Reading an antibody interface with ketohydroxyglutarate aldolase

The target, ketohydroxyglutarate aldolase from Pseudonocardiaceae (possibly one domain of it): MDKVVVSVADDSLSQLTAVVAALREAGLEVDDVLEALGMVTGSIAPEALGTLKDVPGVADVERQRVLRLPPS

The starting antibody Fv: VH: QVQLQQSGPELVRPGASVKISCKASGYTFTNYHMNWVKQRPGQGLEWIGWINTYDGDTKYNEKFKGKATLTVDKSSSTAFMQLSSLTSEDSAVYFCATILLRQGFYWGQGTTVTVSS VL: DIVMTQAAFSNPVTLGTSASISCRSSKSLQLIPGMNLLYWYLQRPGQSPQLLIYRASNRASGVPDRFSGSGSGTDFALRISRVEAEDVGVYYCGQLLAEPYTFGTGTKLELK

Predicted structure:
Amino acid sequence: MDKVVVSVADDSLSQLTAVVAALREAGLEVDDVLEALGMVTGSIAPEALGTLKDVPGVADVERQRVLRLPPS
Amino acid sequence: QVQLQQSGPELVRPGASVKISCKASGYTFTNYHMNWVKQRPGQGLEWIGWINTYDGDTKYNEKFKGKATLTVDKSSSTAFMQLSSLTSEDSAVYFCATILLRQGFYWGQGTTVTVSS
Amino acid sequence: DIVMTQAAFSNPVTLGTSASISCRSSKSLQLIPGMNLLYWYLQRPGQSPQLLIYRASNRASGVPDRFSGSGSGTDFALRISRVEAEDVGVYYCGQLLAEPYTFGTGTKLELK
Repeated sequence: MDKVVVSVADDSLSQLTAVVAALREAGLEVDDVLEALGMVTGSIAPEALGTLKDVPGVADVERQRVLRLPPS
Repeated sequence: QVQLQQSGPELVRPGASVKISCKASGYTFTNYHMNWVKQRPGQGLEWIGWINTYDGDTKYNEKFKGKATLTVDKSSSTAFMQLSSLTSEDSAVYFCATILLRQGFYWGQGTTVTVSS
Repeated sequence: DIVMTQAAFSNPVTLGTSASISCRSSKSLQLIPGMNLLYWYLQRPGQSPQLLIYRASNRASGVPDRFSGSGSGTDFALRISRVEAEDVGVYYCGQLLAEPYTFGTGTKLELK
């Protein structure tokens, strides 16, 4: 499981609840919703990470940053 | 160009109320919460609360519940803060501020409220 | 509430030299590993606060590269290289991790 921060697109911020529900359906285990920043944090299986970027209303997905070997 | 234009200075008596406005331009008003921050000399910056500009939902710092009331007018892209039952402790500069581009507060110019007898 | 601690004054600095301002939080500001919701603002005399650094180490648009932020968890610093006269003012750190959002009491930068 990887920790991620999902940034919600500016034009979808008014629909944050719906975006959060769609993220859960895509496999995100939601930890926090930072409503004022338009950010959703959580954990996701590495193989499902790519599906978060395809969720309508998602602007960006940022994965945790530690010293890690690249996947190969 | 993003601007938060606040209403002018207020001189008011103890016990009165005052309503401060914050007009936004240069971005989509309903996409971002509007925050309010109090600054007294020597007291630094205190977050008062935010209002969701789309649906009107609010969150207050417990310290300011009952003192501040946040509202918006979507048609004019304007946020408001009303301060009630004013005392000398309410004399301060008040800022509206919004978090744009997920980067932190961008601030209005401030509104000075002076409570004097 | 997350308490943000700053010293009230920096050591006075000479124009063109560097200054460092510290900020400590009572709780880790890490949202996820590698992301800390710590922000630096400059309030010049008679002005509103201006965002300098977001998420501990990223310069806001238009901020000169002589400003840099560092730190993680509970300990953060703002470094100003080649201090200029327009850098005089009060520097605030603030956190957006948890409501109520909180700020340090400010550190005044003074020239010798």

The site combines a hydrophobic stretch of the target (V5, L34, L37, M39) with loops carrying D10, S14 and E35. Antibody residues are marked VH or VL and numbered sequentially along each chain; unmarked residues are the target's. All structures and effects here come from a model and are likely, but unverified by experiment. Each candidate is compared with the template, the best design so far.

VL L37 grazes the target's L34 and L37, and VL Y101 grazes A36. What follows from VL L37→Q with VL Y101→N?

Prediction: The effect is negative, and no reliable pose emerges. Polar amides may suit this greasy patch poorly.

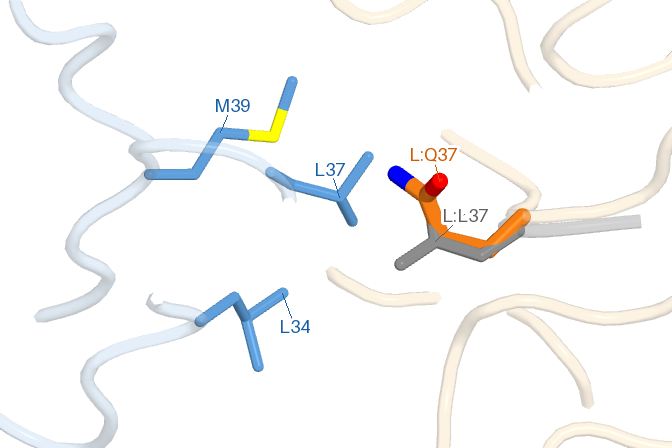
VL L37→Q beside target L34, L37 and M39, with old side chains gray, new ones orange and target residues blue. Only one of the repeated predictions is pictured each time, with dashes for its possible hydrogen bonds; the text goes by what most predictions agree on, which may be fewer bonds.

VL L31 packs against V5, L34 and T41, and VL I32 against K3, V4 and V5. How do VL L31→R and VL I32→P fare?

Prediction: The modelled interface deteriorates, leaving the pose uncertain. Arginine brings charge to a largely nonpolar surface, and proline may distort the loop.

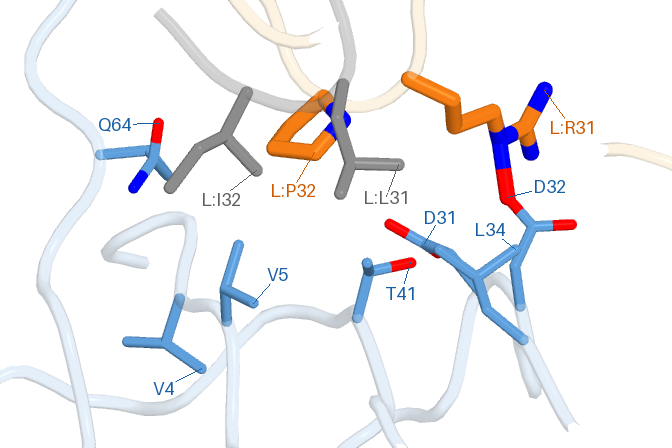
VL L31→R and I32→P near target V5, L34 and T41.

VH R102 lies against S7 and M39, hydrogen-bonds to the V8 backbone and forms a salt bridge with D10. VL I32 covers K3 to V5, and VL G34 brushes R65. What about VH R102→M, VL I32→V and VL G34→E?

Prediction: Predicted binding is much weaker, with no dependable pose. Methionine cannot replace arginine's polar bonds, though the VL mutations may contribute.

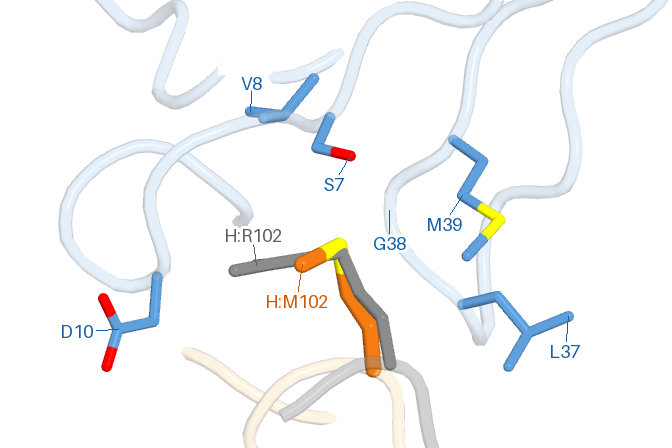
VH R102→M near target S7, V8, D10 and M39.

Suppose VH R102→L, at that same salt bridge, accompanies VL M35→Y, where methionine touches V5 and E62?

Prediction: The effect is strongly negative, and the model again cannot place the antibody. Both candidates lacking the arginine suffer badly, suggesting that its charge and hydrogen bonding matter.

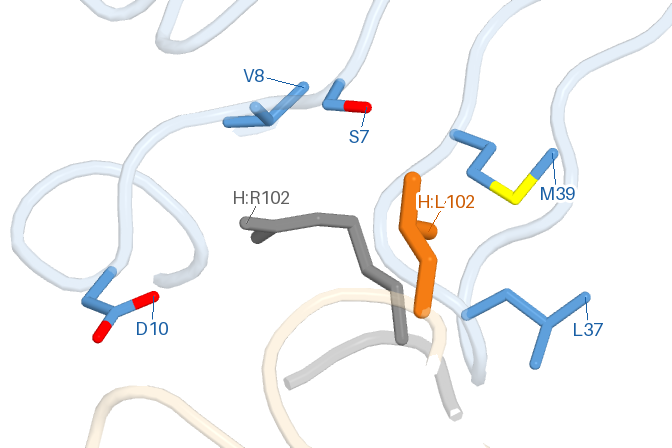
VH R102→L near target S7, V8, D10 and M39.

VH L101 has no steady contact, while VL P33 rests on Q64 and shares a backbone hydrogen bond with R65. What do VH L101→Q and VL P33→L do?

Prediction: The modelled interface improves, and this becomes the template. VL L33 packs against V5, E62 and Q64, while VH Q101 stays free. The pose shifts, letting the backbones of VH T30 and N31 bond to S14 as VH N52 releases E35. Replacing proline may let the loop settle differently.

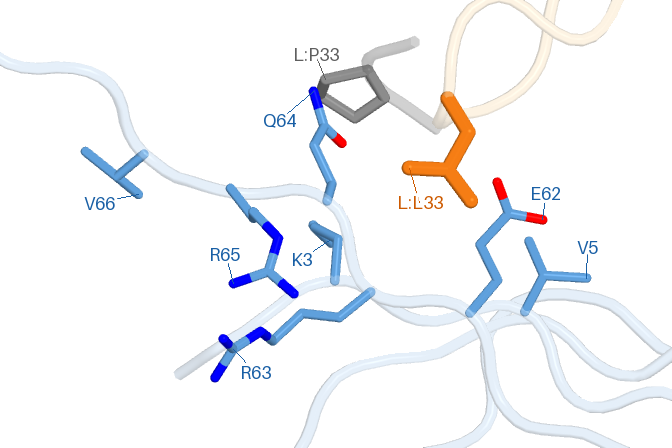
VL P33→L near target V5, E62, Q64 and R65.

Now take VH Q103→K, VL L33→E and VL L97→Y. The glutamine grazes L37, VL L33 has the packing just described, and VL L97 grazes L34. Which way does this go?

Prediction: The trio is predicted to strengthen binding and is carried forward. VL E33 only skims Q64 and R65, VL Y97 skims L34, and VH K103 makes no lasting contact. Lysine may complement the acidic target from a distance, but the contacts do not explain the gain.

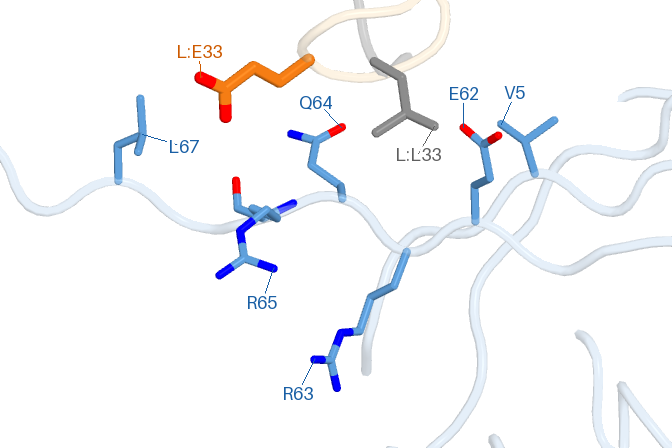
VL L33→E near target Q64 and R65.

VH T30 brushes S14, VH Y32 hydrogen-bonds to D10 and packs against D10 and L13, and VL Y101 rests on A36. What of VH T30→G, VH Y32→P and VL Y101→R?

Prediction: Predicted binding is far weaker. VH P32 barely reaches L13, VL R101 only skims A36 and L37, and VH H33 loses its bond to E35. Removing both aromatic rings probably costs the most.

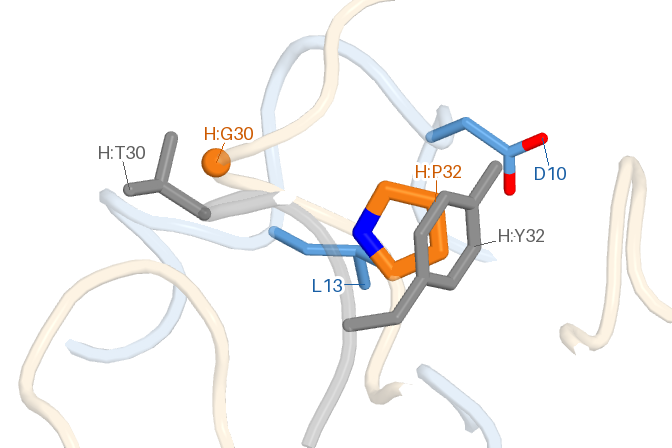
VH Y32→P and T30→G near target D10 and L13.

VL L31 now touches L34 and T41, VL N36 nothing steadily, and VL Y97 just the edge of L34. How about VL L31→W, N36→D and Y97→K?

Prediction: The effect is positive, giving a new template. VL W31 spreads over L34, M39, V40 and T41 and hydrogen-bonds to D32. The other two remain peripheral. Tryptophan, a broad ring with a hydrogen-bond donor, is the likeliest contributor, though it is not tested alone.

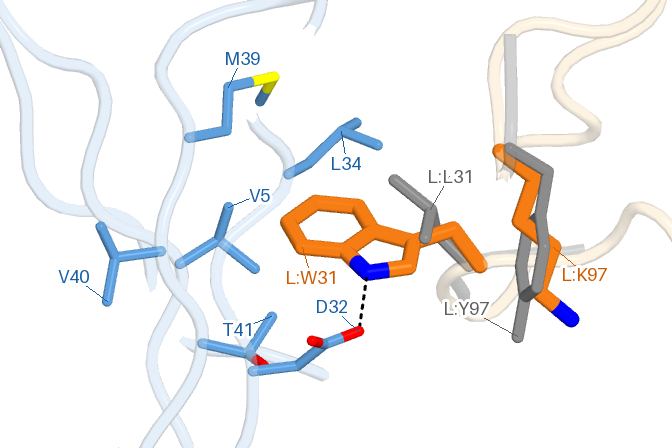
VL L31→W and Y97→K near target D32, L34, M39 and T41, with the old binder laid onto the new pose.

With that tryptophan in place, VL D36 free and VL K97 grazing L34, what comes of VL W31→L, D36→N and K97→L?

Prediction: Predicted binding is weaker. VL L31 touches V5, L34 and T41 but gives up D32, M39 and V40, which supports a role for the larger ring.

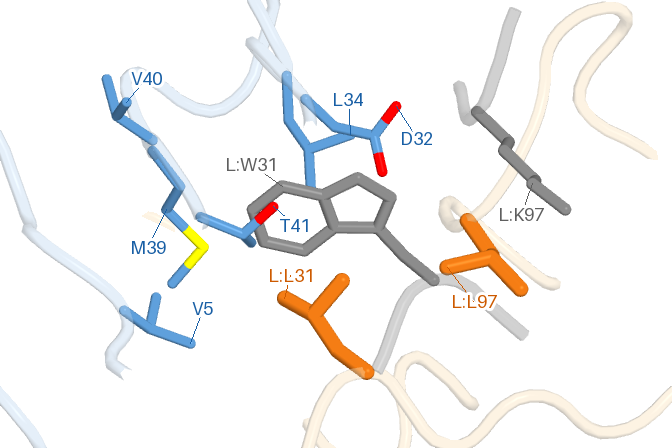
VL W31→L and K97→L near target V5, D32, L34 and M39.

What if VL W31→L, on the same patch, comes with VH Q101→N and VL E33→P? The glutamine has no steady partner, and the glutamate brushes R65.

Prediction: The modelled interface deteriorates sharply. VL P33 regains Q64 and the R65 backbone bond, and VH N101 grazes D10, but the tryptophan's reach is gone and VH T30 and N31 lose their bonds to S14. Proline may favor a less suitable pose.

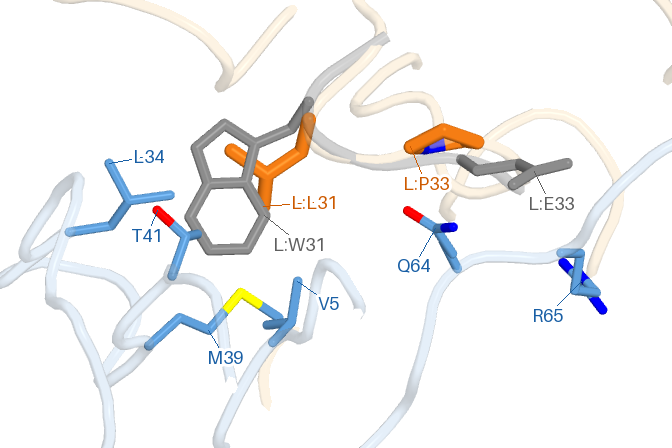
VL W31→L and E33→P near target L34, T41, Q64 and R65, with the old binder laid onto the new pose.

VH T30 bonds to S14 through its backbone, and VL Y39 barely meets L37. Do VH T30→H and VL Y39→V matter?

Prediction: Predicted binding is essentially unchanged, and the template stays. VH H30 keeps the bond, which needs no particular side chain, and VL V39 loses only a marginal contact.

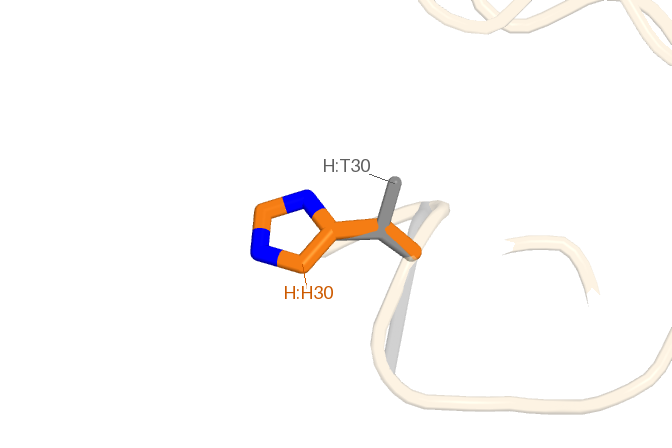
VH T30→H, with no target residue close enough to be drawn.

VH N52 touches S14 and bonds to its backbone, while VH Y54 covers S14 and Q15. What happens with VH N52→T and Y54→R?

Prediction: The effect is negative. VH T52 still touches S14 but loses the bond; VH R54 meets Q15 and bonds to the D11 backbone. The amide and ring seem to fit around S14 better.

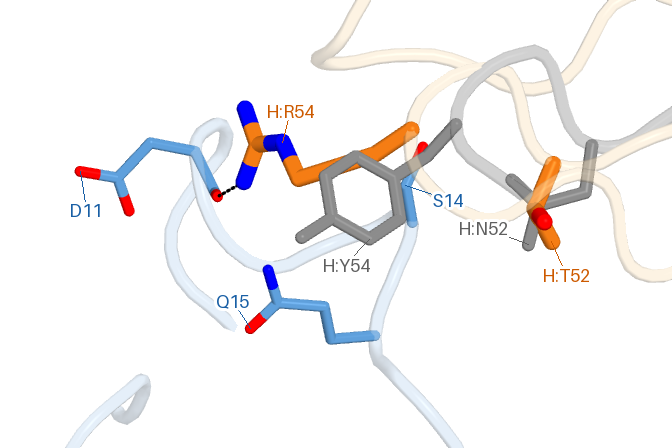
VH Y54→R and N52→T near target D11, S14 and Q15.

VH N31 lies against D10 and D11, its backbone bonded to S14, and VL W31 spans D32 and the hydrophobic patch. What is expected of VH N31→D with VL W31→L?

Prediction: The pair is predicted to weaken binding. VH D31 only skims D10, D11 and L13, and the leucine covers less than tryptophan. Repulsion between aspartates may add to the loss.

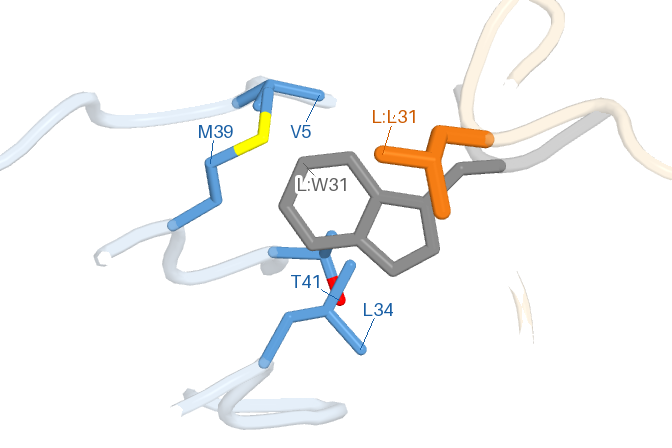
VL W31→L near target V5, L34, M39 and T41, with the old binder laid onto the new pose.

And VH N31→D, facing that same loop, with VH H33→E and VL Y39→F? The histidine hydrogen-bonds to E35, and the tyrosine grazes L37.

Prediction: The modelled interface deteriorates. VH D31 keeps the asparagine's contacts, VL F39 has no steady contact, and VH E33 sits against E35 without the bond. Like charges are the probable cause.

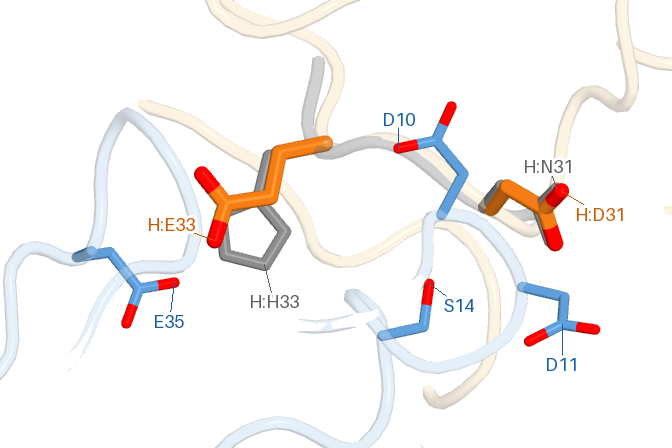
VH N31→D and H33→E near target D10, D11, S14 and E35.

VL N58 has no steady contact, and VL Y101 rests on A36. Where do VL N58→K and Y101→F lead?

Prediction: The effect is negative. VL K58 stays free and VL F101 still meets A36, but VL L96 leaves A36 and VH R102 loses contacts with L37 and G38. The hydroxyl may help organize neighboring loops, though the lysine could be responsible.

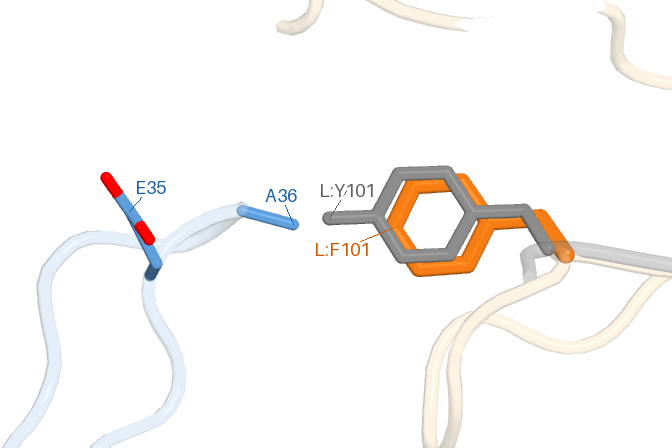
VL Y101→F near target E35 and A36.

The best design carries VH L101→Q and Q103→K with VL L31→W, P33→E, N36→D and L97→K. Its interface is confidently modelled, and predicted binding is far stronger than at the start.

Its sequence: VH: QVQLQQSGPELVRPGASVKISCKASGYTFTNYHMNWVKQRPGQGLEWIGWINTYDGDTKYNEKFKGKATLTVDKSSSTAFMQLSSLTSEDSAVYFCATILQRKGFYWGQGTTVTVSS VL: DIVMTQAAFSNPVTLGTSASISCRSSKSLQWIEGMDLLYWYLQRPGQSPQLLIYRASNRASGVPDRFSGSGSGTDFALRISRVEAEDVGVYYCGQLKAEPYTFGTGTKLELK

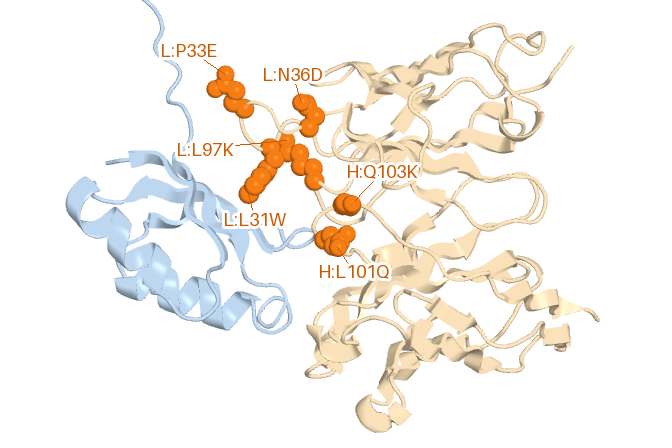
The final complex, with the target pale blue, the binder pale orange and side chains that differ from the start as orange spheres.

What does this target want? The predictions favor arginine at VH 102 to pair with D10 and bond to nearby backbone, and tryptophan at VL 31 to cover L34 and M39 while bonding to D32. They favor tyrosines at VH 32, VH 54 and VL 101, neutral amides at VH 31 and 52, a hydrogen-bond donor at VH 33, and nonpolar side chains at VL 32 and 37. They disfavor acids facing D10, D11 or E35, and proline at VH 32, VL 32 or VL 33. Because the mutations come in groups, each single-position preference remains an inference.